Engineer: The target is peptide-methionine (R)-S-oxide reductase, and the sequence may be one domain of it.

Target sequence: MAVSKTEEEWRAILSPEQFRVIRQKGTEAPGTGEYNKHYKDGVYTCAACDAPLYKSTTKFDSGCGWPAFFDAIPGAVKRNEDNSHGMKRIEIVCSSCGGHLGHVFKGEGFKTPTDERHCVNSVSLKFK

Starting nanobody (VHH): EVQLVESGGGLVQAGGSLRLSCVASGITIRKRSMAWYRQPPGNERDWVATIFRRDLEYADSVKGRFTVSRDNAKNTLYLQMNSLEPEDTATYYCWDNKGDIWGQGTLVTVSS

Predicted structure:
């Protein structure tokens, strides 16, 4: 179910870094994220609203410096066009709360079922 | 042996531009996650920008002013820095994520 909160309500429950990334569309530094090299069985959820986003079975090592997944739980993420860095990219957000997750890239030649890379900030995720 | 060698640093006035280069040897950078970091005098090393395939990411403080790119034929990573401010003064380092390899750095000084 969709989650609706004001930005002030989000600021009150998110850490400053979570707010910067999830609500203000920031990016965490590469190689530093809690889930960057994390490969345990379970489900990654939205750090803001706890909606399930990715199964651990879709996580893979892309070498990018951030957590990477080749597929999302059906309906869990939404795709938006993003032109913010002088190039066209596809932003991915949590379908429930709209929180920024990162970007998705297709056709890079990875040996995965989808050949997609959901490149996701660890700060946007929790793990269960 | 993997080596990263930065160049292009120097003294520049506020508002100016500068282009840094990082020549890699011992690896092919085309499919690598490569980054620029900077270390202001007396401070910790801060992330600046990362390039991985078609993905470009920037620290908030440099968005819209700095551009990371590479030339695969020359195996060289670039950082174009525009609208420089005194706060950009730092030693800039090139970094290979996979090998955790750093260059020696190149000093950029931005004067007011």

All structures and all effects on binding discussed here are computed, the latter from a structure prediction model's scoring of the interface; nothing is measured.

The start is the first reference. Trial 1 makes two mutations in CDR2: arginine 54 to phenylalanine and tyrosine 58 to phenylalanine. What happens?

Analyst: Numbers count straight along each chain. In the reference, the side chain of the binder's Arg54 hydrogen-bonds to the backbone of the target's Lys106, and Tyr58 lies against the target's His85. The pair is predicted to strengthen binding, so both mutations are carried forward. Phe54 now rests on the target's Gly107 and Glu108, and its backbone hydrogen-bonds to Glu108. Phe58 keeps the His85 contact, while the binder's Asp55 loses a salt bridge with Arg117. Taking a positive charge away from the neighborhood of Lys106 may help, but the trial doesn't separate the two mutations.

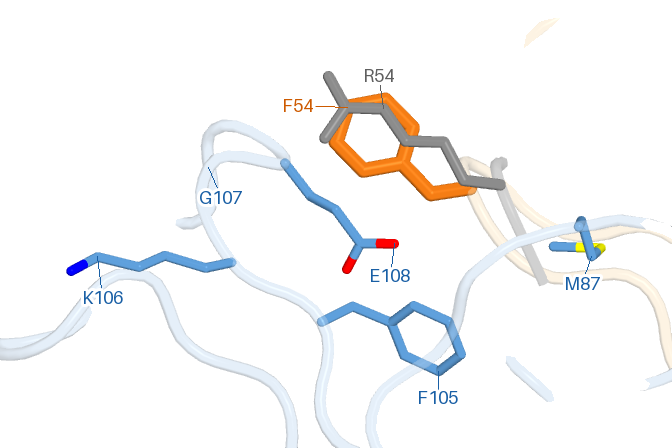
Close-up of arginine 54 to phenylalanine, with the old side chain gray, the new one orange, and the target's Met87, Phe105, Lys106, Gly107 and Glu108 blue. These views use one predicted model apiece and draw its polar contacts as dashes; the discussion ignores those that don't recur across predictions.

Engineer: Trial 2 pairs serine 33 to glycine, in CDR1, with phenylalanine 52 to aspartate, in CDR2. How does it compare with the new reference?

Analyst: Ser33 sits against the target's Cys64, and its side chain hydrogen-bonds to that residue's backbone. Phe52 covers the target's Ser62, Gly63, Cys64, Phe110 and Arg117. The double mutant ranks far lower, and the reference stays. The model finds no pose it can trust, so there are no new contacts to read. The swap gives up both a hydroxyl and a broad aromatic surface, and either loss could be responsible.

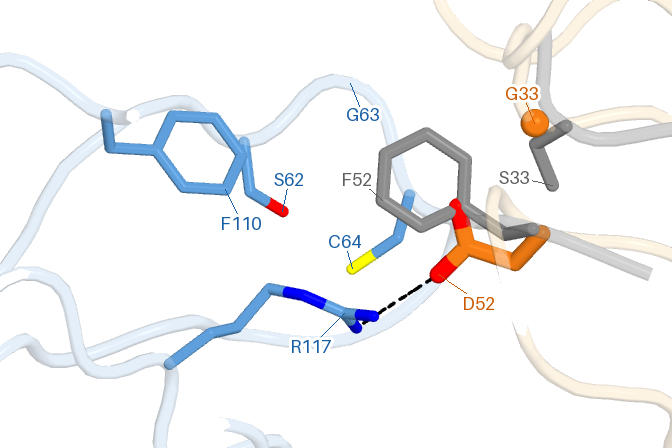
Close-up of phenylalanine 52 to aspartate and serine 33 to glycine, with the target's Ser62, Gly63, Cys64, Phe110 and Arg117.

Engineer: Trial 3 makes serine 33 to glycine alone. What does that show?

Analyst: The residue at stake is the same Ser33, with its hydrogen bond to the backbone of the target's Cys64. On its own, the mutation is predicted to diminish binding greatly, and it is dropped. Again no reliable pose emerges. Glycine has no side chain to make that hydrogen bond, which probably matters here. The separate effect of aspartate at position 52 remains unknown.

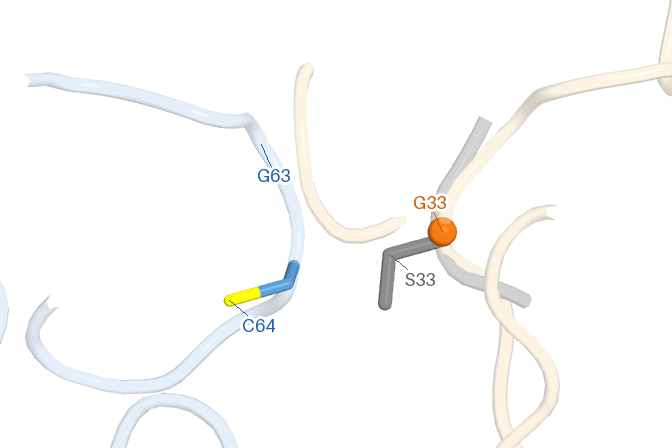
Close-up of serine 33 to glycine, with the target's Gly63 and Cys64.

Engineer: Trial 4 is arginine 53 to tyrosine, in CDR2. Can an aromatic ring stand in for the arginine?

Analyst: Arg53 lies against the target's Glu108 and Phe110, and its side chain hydrogen-bonds to the backbone of Glu108. The mutation is predicted to weaken binding, so the arginine stays. Tyr53 still touches Glu108 and Phe110, but the hydrogen bond is gone. Its loss is the likeliest reason, since the packing partners are unchanged.

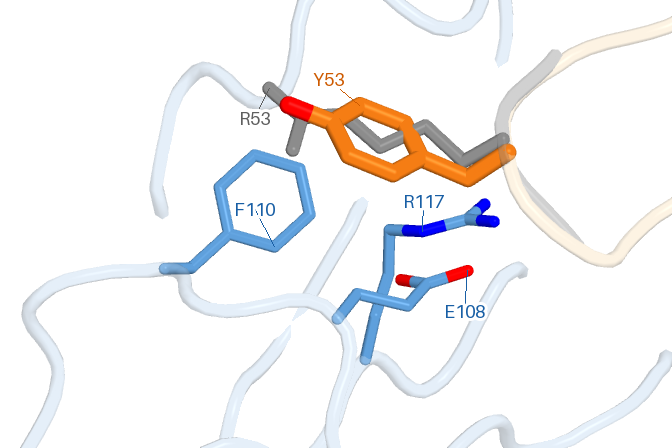
Close-up of arginine 53 to tyrosine, with the target's Glu108, Phe110 and Arg117.

Engineer: Trial 5 introduces two tyrosines: phenylalanine 52 to tyrosine in CDR2 and asparagine 97 to tyrosine in CDR3. What do they do?

Analyst: Phe52 already covers Ser62, Gly63, Cys64, Phe110 and Arg117 of the target, whereas Asn97 makes only marginal contact with Gly63, Cys64 and Gly65. Together the mutations are predicted to boost binding strongly, and both enter the reference. Tyr52 keeps every neighbor and adds a side-chain hydrogen bond to the backbone of Ser62. Tyr97 settles against Gly63, Cys64 and Gly65 and hydrogen-bonds to the target's Asn36. Tyrosine offers both a ring and a polar hydroxyl, which seems to suit this surface, though the gain can't yet be divided between the two positions.

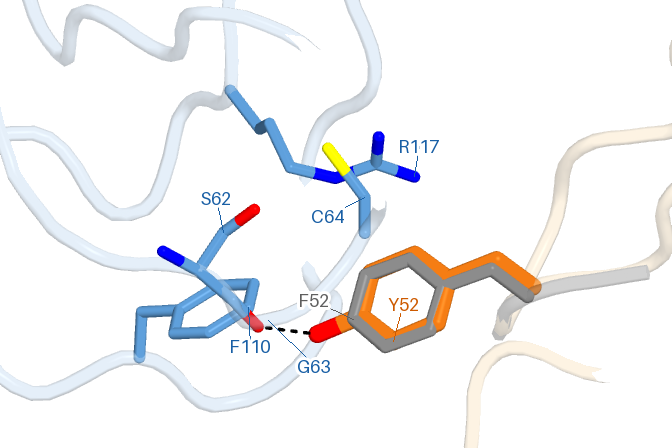
Close-up of phenylalanine 52 to tyrosine, with the target's Ser62, Gly63, Cys64, Phe110 and Arg117.

Engineer: Trial 6 combines lysine 31 to asparagine in CDR1 with arginine 53 to histidine in CDR2. Where does it land?

Analyst: Lys31 has no lasting contact with the target, while Arg53 has its packing and its hydrogen bond at Glu108. The pair ranks lower than the reference and is not kept. Asn31 is as detached as the lysine was. His53 still lies against Glu108 and Phe110 but lacks the hydrogen bond. Nearby, Tyr52 loses Phe110, and Phe54 loses both Gly107 and its backbone bond to Glu108. The missing arginine hydrogen bond is a plausible cause, as with tyrosine at 53, although asparagine 31 can't be excluded.

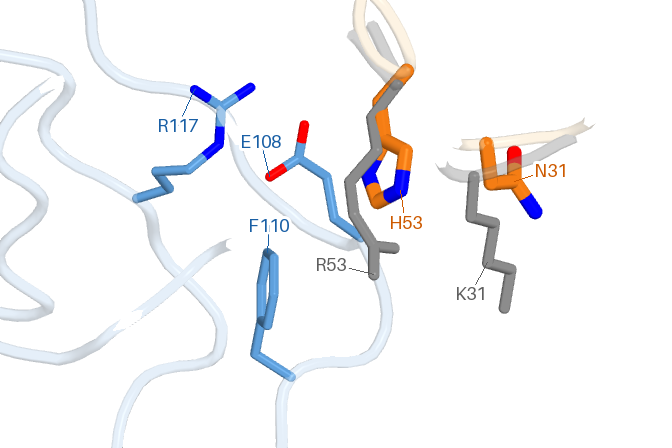
Close-up of arginine 53 to histidine and lysine 31 to asparagine, with the target's Glu108, Phe110 and Arg117.

Engineer: Trial 7 changes tyrosine 97 to glycine. How much rests on that side chain?

Analyst: Tyr97 hydrogen-bonds to the target's Asn36 and covers Gly63, Cys64 and Gly65. Removing it is predicted to weaken binding severely, so the tyrosine remains. Gly97 holds on to nothing on the target, and Tyr52 also loses Phe110. With no side chain, glycine can supply neither the ring nor the hydroxyl. Because this is a single mutation, it ties a large share of the predicted binding to Tyr97.

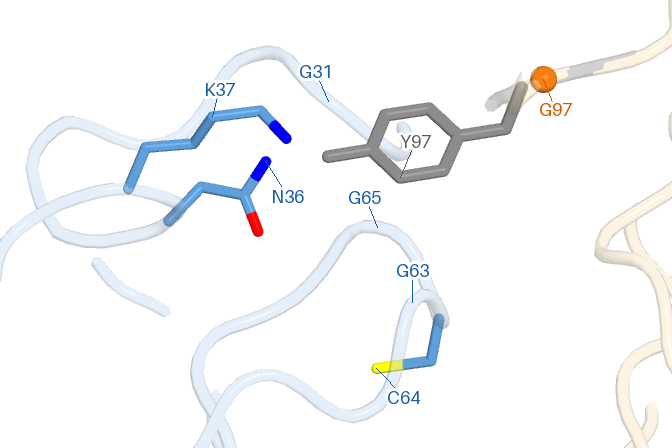
Close-up of tyrosine 97 to glycine, with the target's Gly31, Asn36, Lys37, Gly63, Cys64 and Gly65.

Engineer: Trial 8 makes aspartate 55 to leucine in CDR2 and tryptophan 95 to valine in CDR3. What follows?

Analyst: Asp55 forms a salt bridge with the target's Arg89 and touches Phe105; Trp95 lies on the target's Pro30. The double mutant ranks far lower, and neither mutation is kept. Leu55 finds greasy company in Trp66, Phe105 and Cys119, but Val95 reaches nothing. Phe54 trades Gly107 for Phe105, and Tyr97 loses Gly63. Leucine can't replace the charge that pairs with Arg89, a likely contributor, but the loss of the tryptophan is mixed in with it.

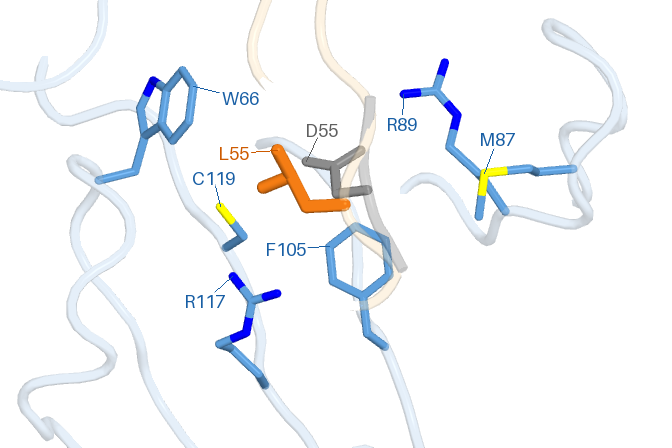
Close-up of aspartate 55 to leucine, with the target's Trp66, Met87, Arg89, Phe105, Arg117 and Cys119.

Engineer: Trial 9 joins threonine 50 to isoleucine in CDR2 with tyrosine 97 to serine in CDR3. What is the result?

Analyst: Thr50 rests on the target's Trp66, and Tyr97 has the contacts already described, including the bond to Asn36. Binding is predicted to diminish sharply, and the reference is unchanged. The model offers no dependable pose. Serine keeps a hydroxyl but lacks the ring, so losing Tyr97 could account for much of this. Isoleucine 50 can't be judged from this trial.

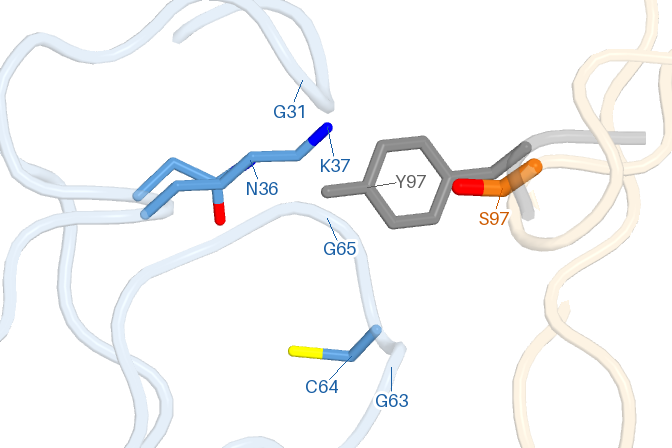
Close-up of tyrosine 97 to serine, with the target's Gly31, Asn36, Lys37, Gly63, Cys64 and Gly65.

Engineer: Trial 10 alters two neighbors in CDR2, arginine 53 to glycine and phenylalanine 54 to serine. How does the loop fare?

Analyst: Arg53 brings its contacts with Glu108 and Phe110, and Phe54 covers Gly107 and Glu108 while its backbone bonds to Glu108. The pair is predicted to weaken binding by a wide margin and is discarded. Gly53 has no durable contact, Ser54 only grazes the target's Met87, and Tyr52 loses Phe110. Two large side chains give way to small ones, which probably strips this edge of the interface, but the trial can't apportion the damage.

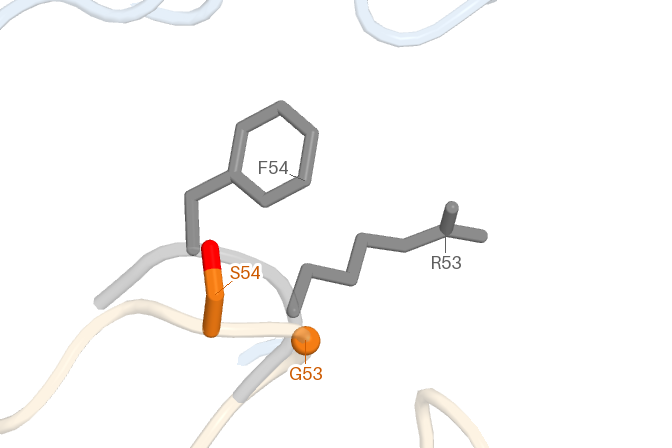
Close-up of phenylalanine 54 to serine and arginine 53 to glycine, with the old binder laid onto the new pose and no target residue close enough to be drawn.

Engineer: Trial 11 is arginine 53 to isoleucine by itself. Does a purely greasy side chain work there?

Analyst: The arginine's role is as before: a side-chain hydrogen bond to the backbone of Glu108, plus packing on Glu108 and Phe110. Isoleucine ranks far below it, so the reference holds. Ile53 keeps none of those contacts. It is nonpolar and can't make the hydrogen bond, which fits the losses seen with tyrosine and histidine.

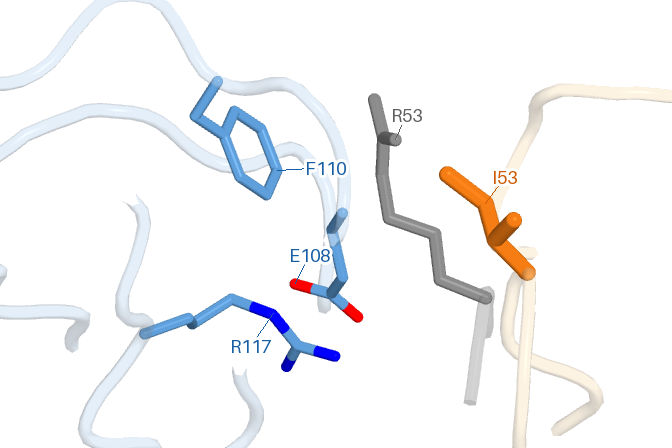
Close-up of arginine 53 to isoleucine, with the target's Glu108, Phe110 and Arg117.

Engineer: Trial 12 makes serine 33 to phenylalanine in CDR1 and phenylalanine 58 to leucine in CDR2. What does the larger residue at 33 do?

Analyst: Ser33 has its hydrogen bond and contact at Cys64, and Phe58 lies against His85. The combination is predicted to diminish binding, and both mutations are dropped. Yet Phe33 touches more of the target: Pro30, Cys64, Gly65 and Trp66. Leu58 keeps His85, Thr50 gains Pro30, Leu56 gains His85, and Tyr52 loses Phe110. Extra contact evidently doesn't make up for what is lost, perhaps the serine's hydrogen bond, though leucine 58 may share the blame.

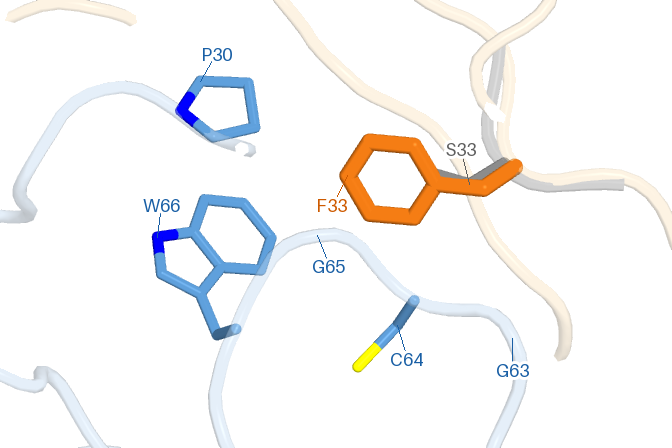
Close-up of serine 33 to phenylalanine, with the target's Pro30, Gly63, Cys64, Gly65 and Trp66.

Engineer: Trial 13 is methionine 34 to isoleucine, in CDR1. Does it matter?

Analyst: Met34 makes no stable contact with the target. Even so, the mutation ranks higher than the reference, and isoleucine 34 is carried forward. Ile34 doesn't touch the target either; the one listed gain is Phe54 reaching Phe105. Any benefit must be indirect, and the contacts don't explain how it arises.

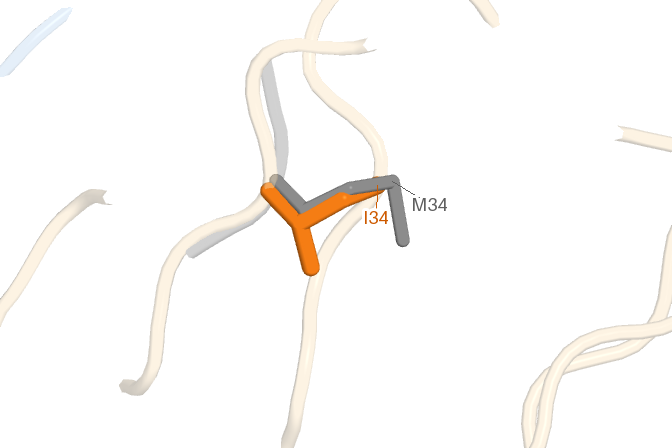
Close-up of methionine 34 to isoleucine, with no target residue close enough to be drawn.

Engineer: Trial 14 pairs aspartate 55 to tyrosine with tyrosine 97 to tryptophan. How do these aromatics compare?

Analyst: Asp55 holds its salt bridge with Arg89 and its contact with Phe105. Tyr97 now touches Gly31 as well as Gly63, Cys64 and Gly65, and keeps its bond to Asn36. The double mutant is predicted to bind far more weakly, so the reference stands. No trustworthy pose comes out. Tyrosine 55 lacks the negative charge that meets Arg89, one probable factor, but the effect of tryptophan 97 can't be read separately.

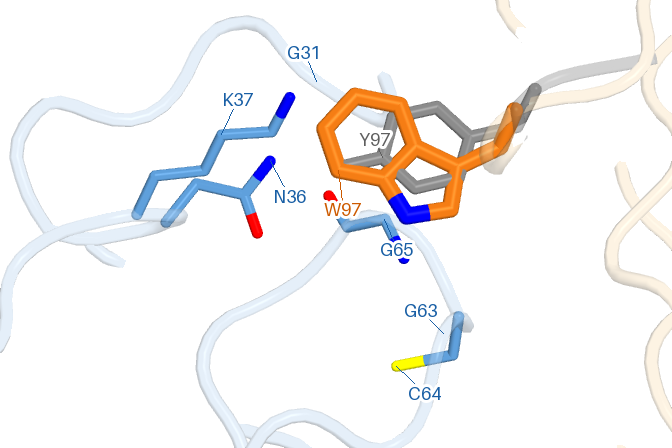
Close-up of tyrosine 97 to tryptophan, with the target's Gly31, Asn36, Lys37, Gly63, Cys64 and Gly65.

Engineer: Trial 15 makes serine 33 to leucine and leucine 56 to glycine. What changes?

Analyst: Ser33 bonds to the backbone of Cys64. Leu56, in CDR2, lies on Met87, and its backbone hydrogen-bonds to Arg89. The pair ranks far lower and is rejected. Leu33 gathers Pro30, Cys64 and Trp66 but no hydrogen bond. Gly56 keeps the backbone bond and loses Met87. Elsewhere, the binder's Trp47 loses Trp66 and Tyr97 loses Gly63. The missing serine hydroxyl and the missing leucine side chain are both reasonable suspects.

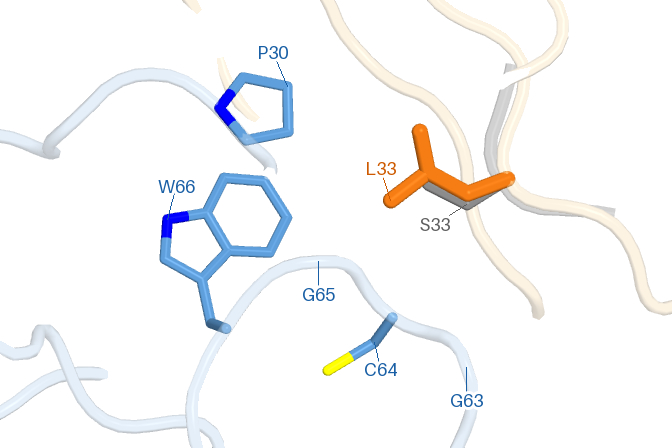
Close-up of serine 33 to leucine, with the target's Pro30, Gly63, Cys64, Gly65 and Trp66.

Engineer: Trial 16 tries aspartate 55 to glutamate with tyrosine 97 to glutamine. Are these closer substitutes good enough?

Analyst: The old pair provides the Arg89 salt bridge and the Tyr97 contacts around Asn36 and Cys64. The new pair is predicted to weaken binding greatly, and the reference is kept. Glu55 pairs with Arg117 instead of Arg89 and touches Trp66, Phe105 and Cys119. Gln97 keeps only a side-chain hydrogen bond to the backbone of Gly63, and Phe54 loses Gly107. Glutamine is polar but has no ring, a likely part of the loss; the longer acid may add to it.

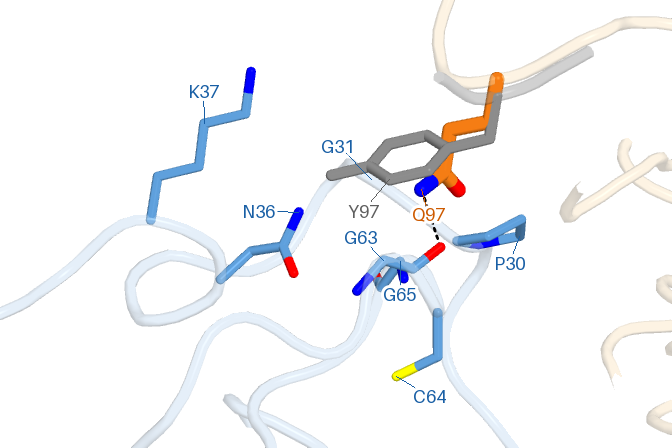
Close-up of tyrosine 97 to glutamine, with the target's Pro30, Gly31, Asn36, Lys37, Gly63, Cys64 and Gly65.

Engineer: Which design is best overall, then?

Analyst: The reference from trial 13. It carries phenylalanine 54, phenylalanine 58, tyrosine 52, tyrosine 97 and isoleucine 34, and it ranks far above the start in the predictions.

Final design: EVQLVESGGGLVQAGGSLRLSCVASGITIRKRSIAWYRQPPGNERDWVATIYRFDLEFADSVKGRFTVSRDNAKNTLYLQMNSLEPEDTATYYCWDYKGDIWGQGTLVTVSS

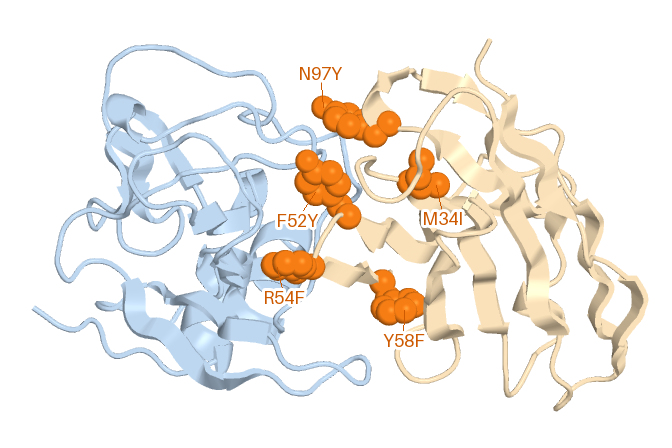
The whole final complex, with the target pale blue, the binder pale orange, and the side chains that differ from the start shown as orange spheres.

Engineer: What does this target want from a binder?

Analyst: The predictions favor tyrosine at 97, where a ring and a hydroxyl meet Asn36 and the Gly63 to Gly65 stretch. Glycine there costs a great deal on its own, and serine, tryptophan and glutamine appear only in pairs that fail. Tyrosine at 52 also looks favorable beside Ser62 and Phe110, though it arrives together with Tyr97.

Position 33 favors a small side chain that can hydrogen-bond to the backbone of Cys64. Glycine fails alone, and the bulky phenylalanine and leucine fare poorly in pairs. Position 53 favors arginine: tyrosine and isoleucine each lose ground alone, and histidine and glycine do so in company.

At 55, aspartate facing Arg89 is the safest choice, since leucine, tyrosine and glutamate all sit in losing pairs. Phenylalanine at 54 and 58 belongs to a winning pair, with their shares unresolved. Glu57 and Asp60 form salt bridges with Arg89 and Arg20, and Trp47 covers the stretch from Thr27 to Pro30 along with Trp66. None of these three is varied, so their importance is inferred from contacts alone.

What to avoid is trading a specific hydrogen bond or charge pair for more greasy contact, or emptying the CDR3 tip. Isoleucine 34 is a reminder that a residue away from the target can still shift the prediction.